The target was a phage N-6-adenine-methyltransferase from Hyphomicrobiales.

Target sequence: MSGFIHAANSNEPGPRVYQPKFSGDNEWYTPARYVEMAREVMGAIDTDPASNATAQRTVRAATYYTAETNGLDKDWHGKVWMNPPYSRDLMPRFASKLISEYRSGRVTEAIVLTNNATDTAWFASLFDSAGAFCFTRGRIRFESPTKRNGGTLQMGQVFTYFGDKPARFYSVFSEIGHCMYAAMPAQQLTVAA

Starting nanobody, numbered sequentially along the chain: EVQLVESGGGLVQPGRSLTLSCAASGFTVGDYNMGWYRQAPGKQRELVALIYGGPTLYADSVKGRFTISRDNAKNSIYLQMNSLRPEDTALYYCAKIGYVSRLGIDDKGNYWGQGTQVTVSS

Predicted structure:
């Protein structure tokens, strides 16, 4: 789950991606470099809500959840790293959960790695709540414990930042992609806090 | 411990200029969303200027007259206020802003300074 990408076929029905694949030979994991960049921005990783034991060799979150323990049913807290399952069913649920936990204040910062599927409702919801973004210049070469060469997805990726340090995120992530800040409507400055 | 200390307020005549300063400690100003709010007597506190990452934004009532800036070496932000009007009379607060998104600015999680008074009168 977290730290890996499942290449789901769009024609497959139901929540296939969340069912565990316990062979261990078909999962792809986020290279350590990107997780360390996220740690550099946030200072820690407190929760990885979509993970497994293999991903935790790199992520090392204080708390992590797996397909078996189901992070969607847990409270998340603090600084979150998330590479959610890339499926039609699960991606929207993880995106919605992150936004809820961020708005509640239980999650204080988050860095989320997704496909750059800008035409989806779940991406729009992340985009609306985030402070900054990084669209990767190239595609991330994900790693496999059973295959020596990495793999890439059909789409490029985006790192989406939630929190109060968007300038720090921009500075760190500019090395790997095109960073931008969220646009703010001018009218919302006049609705003062 | 986050601390914000405003200074530079005072009594000035209409049409004059004033520079407010906010010295920060406990965090790096350049990493965070920072802003200036003001509260006139009997009114709600309002955001007048914001700097986040690189961009700056201003309330319509001060646009073209006020300039927010940041000096990372001094860990400080400033508000240059030009062409002051009696309507600008307020207690001015520096803030570290906790939540900013396309949908709005939420003052939950803000850290505030004590404020510095600006009075514009003849």
């Amino acid at each position: 789950m977290s730290g890996f990408i499942h290449a789901a076929n769009s024609n497959e029905p139901g929540p296939r991606v969340y069912q565990p694949k316990f062979s261990g030979d078909n999962e792809w994991y986020t290279p350590a470099r990107y997780v360390e960049m996220a740690r550099e921005v946030m200072g820690a990783i407190d929760t990885d809500p979509a993970s497994n034991a293999t991903a935790q060799r790199t992520v090392r979150a204080a708390t992590y959840y797996t397909a078996e323990t189901n992070g969607l049913d847990k409270d998340w807290h603090g600084k979150v790293w998330m590479n959610p399952p890339y499926s039609r069913d699960l991606m929207p649920r993880f995106a919605s959960k992150l936004i809820s936990e961020y708005r509640s204040g239980r999650v204080t910062e988050a860095i989320v790695l997704t496909n750059n599927a800008t035409d989806t409702a779940w991406f729009a919801s992340l985009f609306d709540s985030a402070g900054a973004f990084c669209f990767t210049r190239g595609r991330i070469r994900f790693e496999s414990p059973t295959k020596r060469n990495g793999g890439t997805l059909q789409m490029g990726q985006v790192f989406t930042y939630f929190g109060d340090k968007p300038a720090r995120f921009y500075s760190v992530f500019s090395e790997i992609g095109h960073c931008m800040y969220a646009a703010m409507p001018a009218q919302q400055l006049t609705v003062a806090a | 411990e986050v601390q914000l200390v405003e200074s530079g307020g005072g009594l000035v005549q209409p049409g004059r200029s004033l520079t407010l300063s906010c010295a920060a400690s406990g965090f790096t100003v350049g990493d965070y969303n920072m802003g200036w709010y003001r509260q006139a007597p009997g009114k709600q506190r309002e955001l007048v200027a914001l700097i986040y990452g690189g961009p700056t934004l201003y309330a319509d009532s001060v646009k073209g007259r006020f300039t927010i800036s940041r000096d990372n070496a001094k860990n400080s932000i400033y508000l240059q206020m030009n062409s002051l009007r009696p309507e600008d009379t307020a207690l001015y607060y520096c803030a570290k802003i906790g939540y900013v998104s396309r949908l709005g600015i939420d003052d939950k999680g803000n850290y505030w300074g004590q404020g510095t008074q600006v009075t514009v009168s003849s």

All structures, and all gains or losses in binding, were computed rather than measured.

The first nanobody mutant was Leu50→Tyr + Ala59→Arg + Gly98→Asn. In CDR2, Leu50 had no steady contact and Ala59 grazed target Leu189; in CDR3, Gly98 brushed target Tyr102 and Asp164. Predicted binding was weaker than for the parent sequence. No reliable pose emerged, so crowding by the three larger side chains was only a possible explanation.

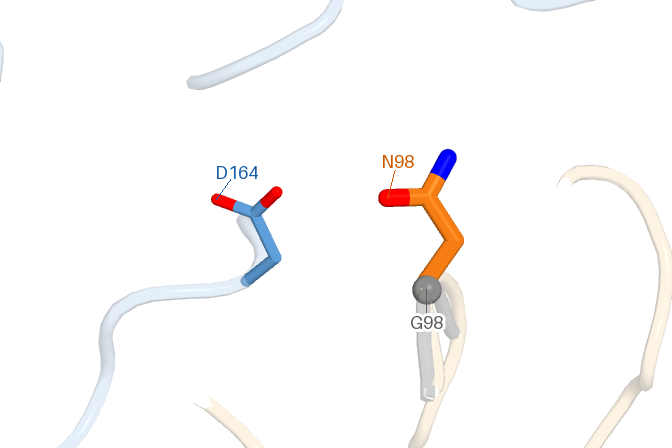
Gly98→Asn near target Asp164, with the old side chain in gray, the new in orange and target residues in blue. Here and below, any dashes link polar atoms that lie close in one sampled model; some don't hold up in repeat predictions, and the text doesn't count them.

Leu50→Gly removed a CDR2 side chain that had no lasting partner on the target. The mutant ranked about the same and was not kept. Gly50 made no steady contact either, and binder Tyr52 lost its hydrogen bond to the backbone of target Ala182. The leucine probably contributed little directly.

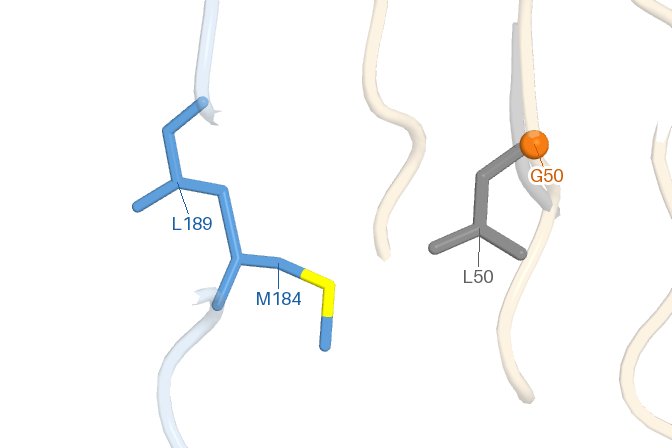
Leu50→Gly, with target Met184 and Leu189.

Gly98→Arg + Ser101→Gly + Arg102→Val altered CDR3. Gly98 had made only slight contact, whereas Ser101 hydrogen-bonded to the backbone of target Asp128 and lay against Ser129. Arg102 rested on target Phe127 and formed a salt bridge with Asp128. The modelled interaction got weaker. Without a dependable pose, the loss could not be traced to one mutation.

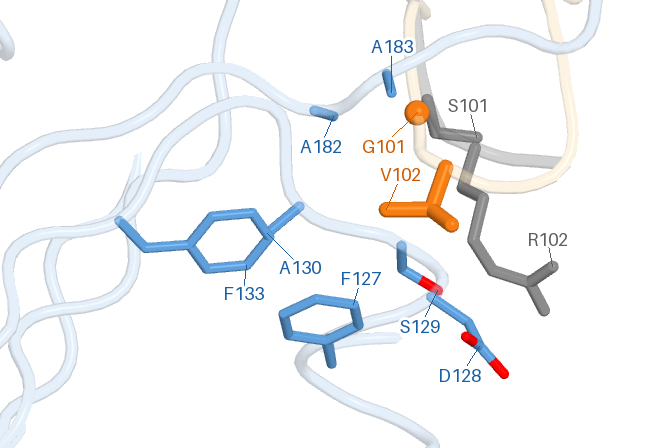
Arg102→Val + Ser101→Gly, with target Phe127, Asp128 and Ser129.

Gly30→Arg + Tyr52→Phe + Arg102→Pro spanned all three CDRs. Besides the salt-bridging arginine, it replaced CDR1 Gly30, which skimmed target Ala167, and Tyr52, which sat against target Tyr181, Ala182 and Met184. This mutant ranked far worse and could not be placed with confidence. Phenylalanine lacks tyrosine's hydrogen-bonding hydroxyl, but that effect could not be separated from the others.

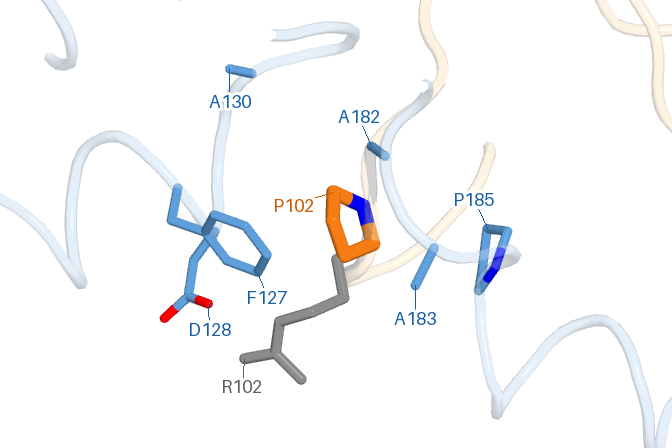
Arg102→Pro, with target Phe127, Asp128 and Ala130.

Tyr52→Leu + Pro55→Ile + Gly104→Asn changed two CDR2 residues that leaned on target Tyr181, along with a CDR3 glycine lacking stable contacts. The combination was predicted to weaken binding. Its pose was uncertain, though branched aliphatic side chains may have fitted this patch less well than the two rings.

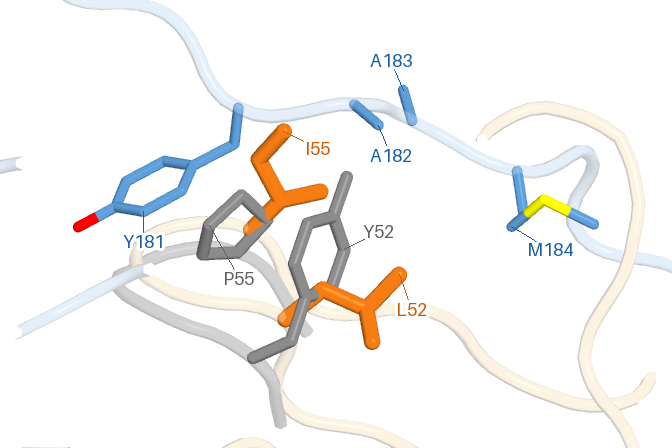
Tyr52→Leu + Pro55→Ile, with target Tyr181, Ala182 and Met184.

In Gly30→Val + Tyr32→Lys + Gly54→Ile, the glycines had lightly touched target Ala167 and Tyr181, respectively, while CDR1 Tyr32 had lain along target Asp164 and Lys165. Predicted binding was much weaker, with no trustworthy pose. Losing the aromatic surface or the glycines' backbone freedom could have been responsible.

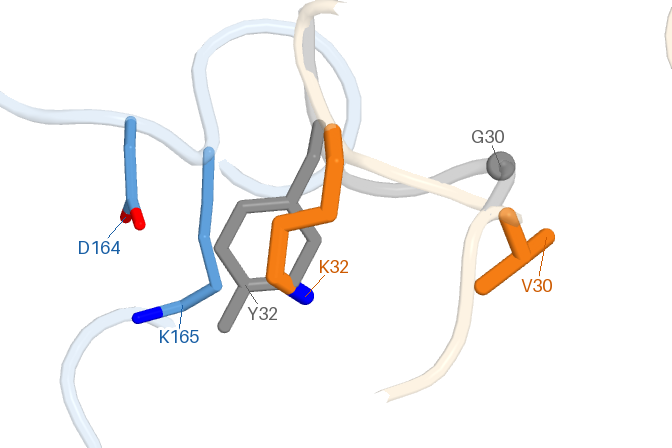
Tyr32→Lys + Gly30→Val, with target Asp164 and Lys165.

Ala59→Ile + Arg102→Gln + Asp107→Asn enlarged the residue beside target Leu189 and neutralized two CDR3 charges. Arg102 had paired with target Asp128, while Asp107 had no regular partner. The mutant was expected to be a weaker binder. Glutamine cannot form a salt bridge, but the structure was too uncertain to show whether that mattered.

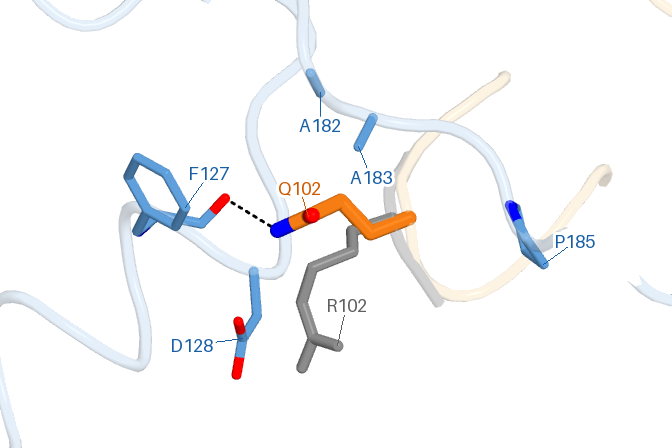
Arg102→Gln, with target Phe127 and Asp128.

Lys96→Tyr + Leu103→His + Ile105→Tyr put three aromatic rings into CDR3. Lys96 had formed a salt bridge with target Asp164, while Leu103 touched target Asp128 and Ile105 touched target Met184. The mutant ranked worse. No convincing pose was found; the lost charge and added bulk were both plausible causes.

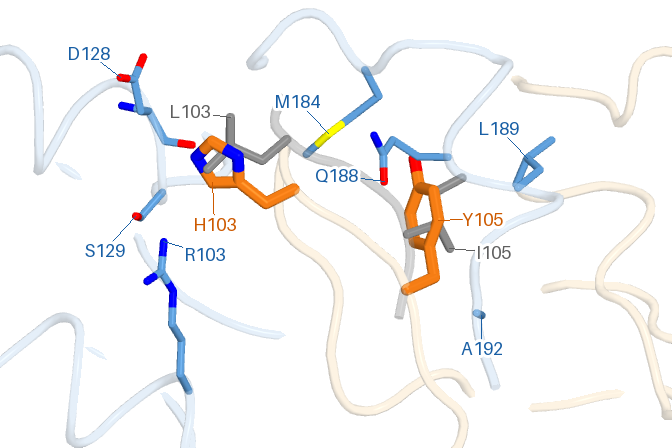
Ile105→Tyr + Leu103→His, with target Asp128, Ser129 and Met184.

Gly30→Arg + Tyr52→Phe + Arg102→Gly revisited the positions facing target Ala167, Ala182 and Asp128. The modelled interaction got far weaker, and the pose was unresolved. The similar result with proline or glycine at 102 cast suspicion on the two shared mutations, without isolating either.

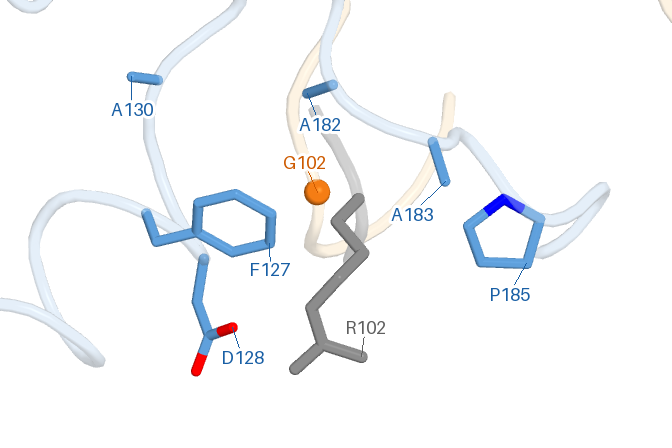
Arg102→Gly, with target Phe127, Asp128 and Ala130.

Asp31→Arg + Leu57→Met + Ser101→Tyr affected a CDR1 contact with target Arg168, a CDR2 contact with target Met184 and the serine's hydrogen bond to target Asp128. It was predicted to weaken binding greatly. The new contacts could not be established, but a positive charge beside target Arg168 may have been repelled.

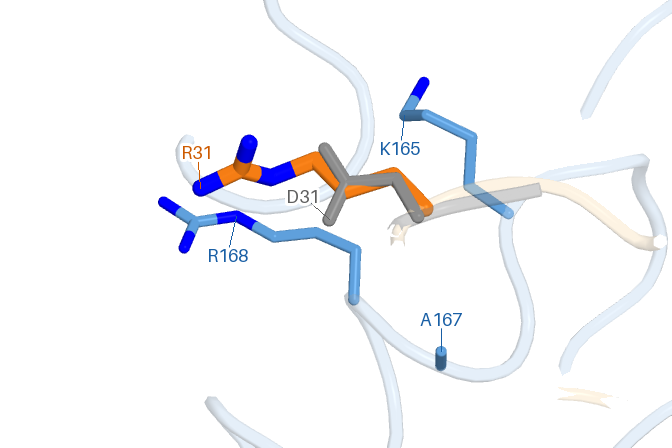
Asp31→Arg laid onto the parent sequence's pose, with target Lys165, Ala167 and Arg168.

Arg102→Pro, on its own, removed the side chain that lay on target Phe127 and paired with Asp128. Predicted binding was much stronger, and this mutant became the parent sequence. The nanobody shifted, with Pro102 nestling against target Asp128, Ser129, Ala130 and Met184 and its backbone hydrogen-bonding to target Gln188. Binder Asn33 gained a backbone-to-backbone hydrogen bond with target Asp164, and binder Tyr52 reached target Gly131 and Pro166. The binder also lost its Lys96 salt bridge and the hydrogen bonds from Tyr52 and Ser101.

Proline's compact, rigid ring probably favored a different fit that outweighed those losses. The result also implied that Gly30→Arg, Tyr52→Phe or both had caused the poor ranking of the earlier proline mutant.

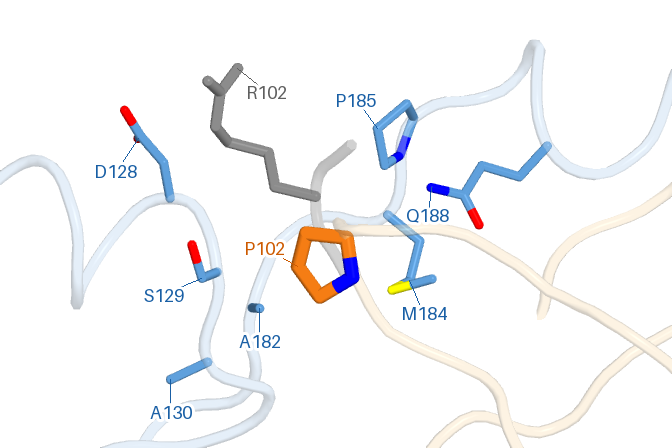
Arg102→Pro, with target Asp128, Ser129, Ala130, Met184 and Gln188.

Gly98→Arg + Pro102→Arg + Ile105→Val reversed that mutation and added two others. In the parent sequence, Gly98 just reached target Asp164, Pro102 sat against the target's Asp128–Ala130 stretch and Met184, and Ile105 touched target Gln188. The mutant ranked better and became the new parent sequence.

The pose moved again. Arg98 hydrogen-bonded to the backbone of target Gly105, Arg102 recovered its Phe127 contact and Asp128 salt bridge, and Val105 settled on target Met184. The binder's Tyr52 hydrogen bond and Lys96 salt bridge returned, and its Tyr99 gained a hydrogen bond to the backbone of target Tyr102. Binder Tyr52 left target Gly131 and Pro166, and binder Leu103 left target Ser129. Arginine's reach at 98 and valine's smaller size at 105 may have improved the original set of contacts, but neither was tested alone. Arg98 had also appeared in a lower-ranked mutant lacking Ser101 and Arg102, so any benefit likely depended on its neighbors.

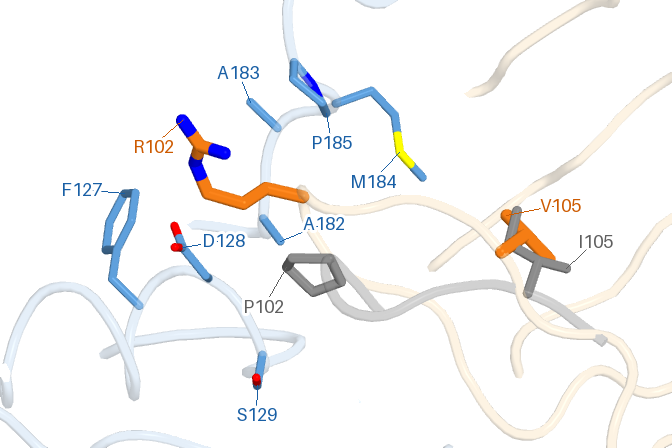
Pro102→Arg + Ile105→Val, with target Phe127, Asp128 and Met184.

Tyr99→Asp replaced the CDR3 residue that lay against target Tyr102 and bonded to its backbone. The result was expected to be a far weaker binder, and the parent sequence stayed. Although no credible pose was obtained, the short, charged aspartate probably could supply neither the ring's packing nor its hydrogen-bond donor.

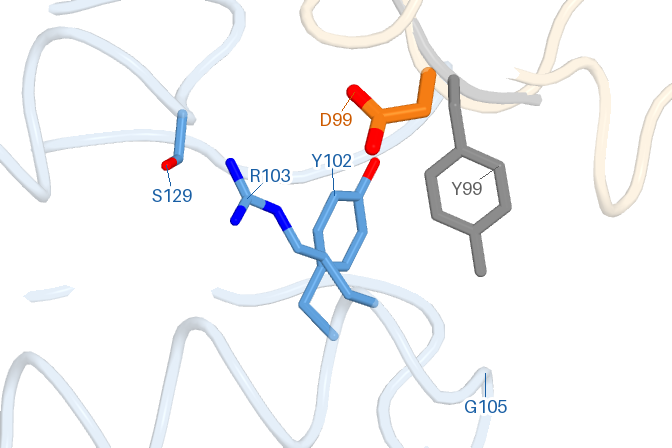
Tyr99→Asp, with target Tyr102, Arg103 and Gly105.

Tyr52→Phe + Leu103→Arg + Asp106→Ser changed the tyrosine bonded to target Ala182, the leucine beside target Asp128 and a CDR3 aspartate without steady contacts. The modelled interaction got weaker. Phe52 still touched Ala182 but lost the hydrogen bond and its contact with target Met184, while Ser106 remained unengaged. Arg103 gained a salt bridge with Asp128, and binder Arg98 bonded to the backbone of target Val107. These gains apparently failed to offset the losses at 52, consistent with the other Phe52 mutants.

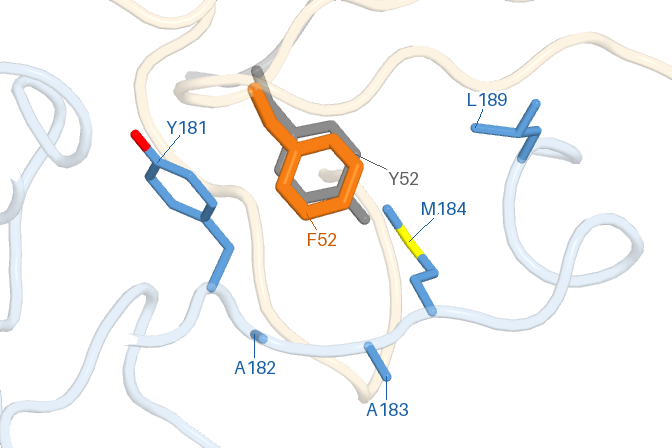
Tyr52→Phe, with target Tyr181, Ala182 and Met184.

Tyr32→His + Tyr52→Trp + Leu103→Gly exchanged the ring on target Asp164 and Lys165, the ring on target Ala182 and Met184, and the leucine on target Asp128. Predicted binding was far weaker. Both new rings kept those neighbors, but Trp52 made no hydrogen bond, Gly103 scarcely reached Asp128, and binder Pro55 came away from target Tyr181. Binder Arg98 again gained a bond to the backbone of target Val107. A disturbed CDR2 fit and reduced CDR3 packing may both have contributed.

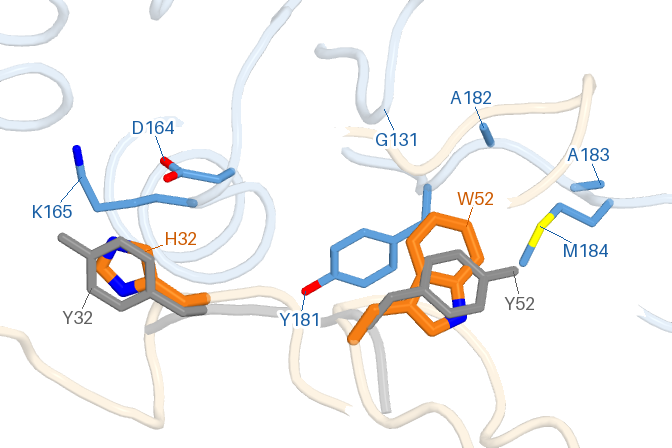
Tyr52→Trp + Tyr32→His, with target Asp164, Lys165, Ala182 and Met184.

Tyr32→His + Arg98→Ala + Arg102→Leu replaced the tyrosine on target Asp164 and Lys165, plus the arginines that engaged target Gly105 and Asp128. It ranked far worse. The pose was unreliable, but neither nonpolar side chain could reproduce arginine's polar bonds, and leucine presumably did not offer proline's alternative fit.

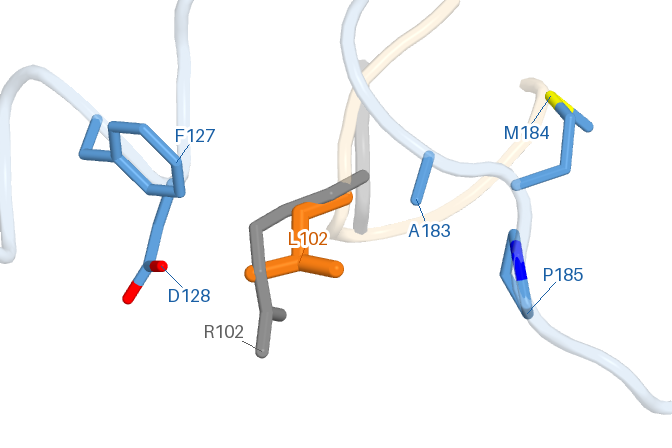
Arg102→Leu, with target Phe127, Asp128 and Met184.

The best design was the twelfth mutant, which differed from the start only by Gly98→Arg + Ile105→Val. Its predicted binding was far stronger than the starting nanobody's, and its interface was modelled with moderate confidence.

Final sequence: EVQLVESGGGLVQPGRSLTLSCAASGFTVGDYNMGWYRQAPGKQRELVALIYGGPTLYADSVKGRFTISRDNAKNSIYLQMNSLRPEDTALYYCAKIRYVSRLGVDDKGNYWGQGTQVTVSS

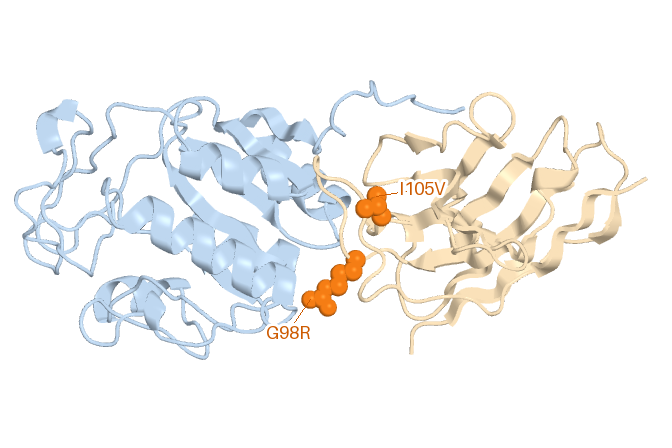
The whole final complex, with the target in pale blue, the binder in pale orange and the Arg98 and Val105 side chains as orange spheres.

The predictions favored a binder that combined hydrogen bonds to the target's backbone, salt bridges to its Asp128 and Asp164, and nonpolar packing around its Met184. In CDR3, the clearest single-mutation evidence supported keeping aromatic Tyr99 against target Tyr102. A long hydrogen-bond donor at 98 and a small hydrophobic residue at 105 were favored as a pair, alongside positive Lys96 and Arg102, small polar Ser101 and aliphatic Leu103. Position 102 did not strictly need a charge, since proline also ranked well in a shifted pose, though it was never combined with Arg98 and Val105.

In the binder's other loops, the preferred design kept Tyr52 with its hydroxyl for target Ala182, Pro55 on target Tyr181, Leu57 on target Met184 and Leu189, and Tyr32 and Asn33 along target Asp164–Pro166. The predictions argued most directly against aspartate at 99. With less certainty, because these mutations came in groups, they also disfavored replacing Tyr52 or Tyr32, enlarging Gly30, and placing a positive charge opposite target Arg168.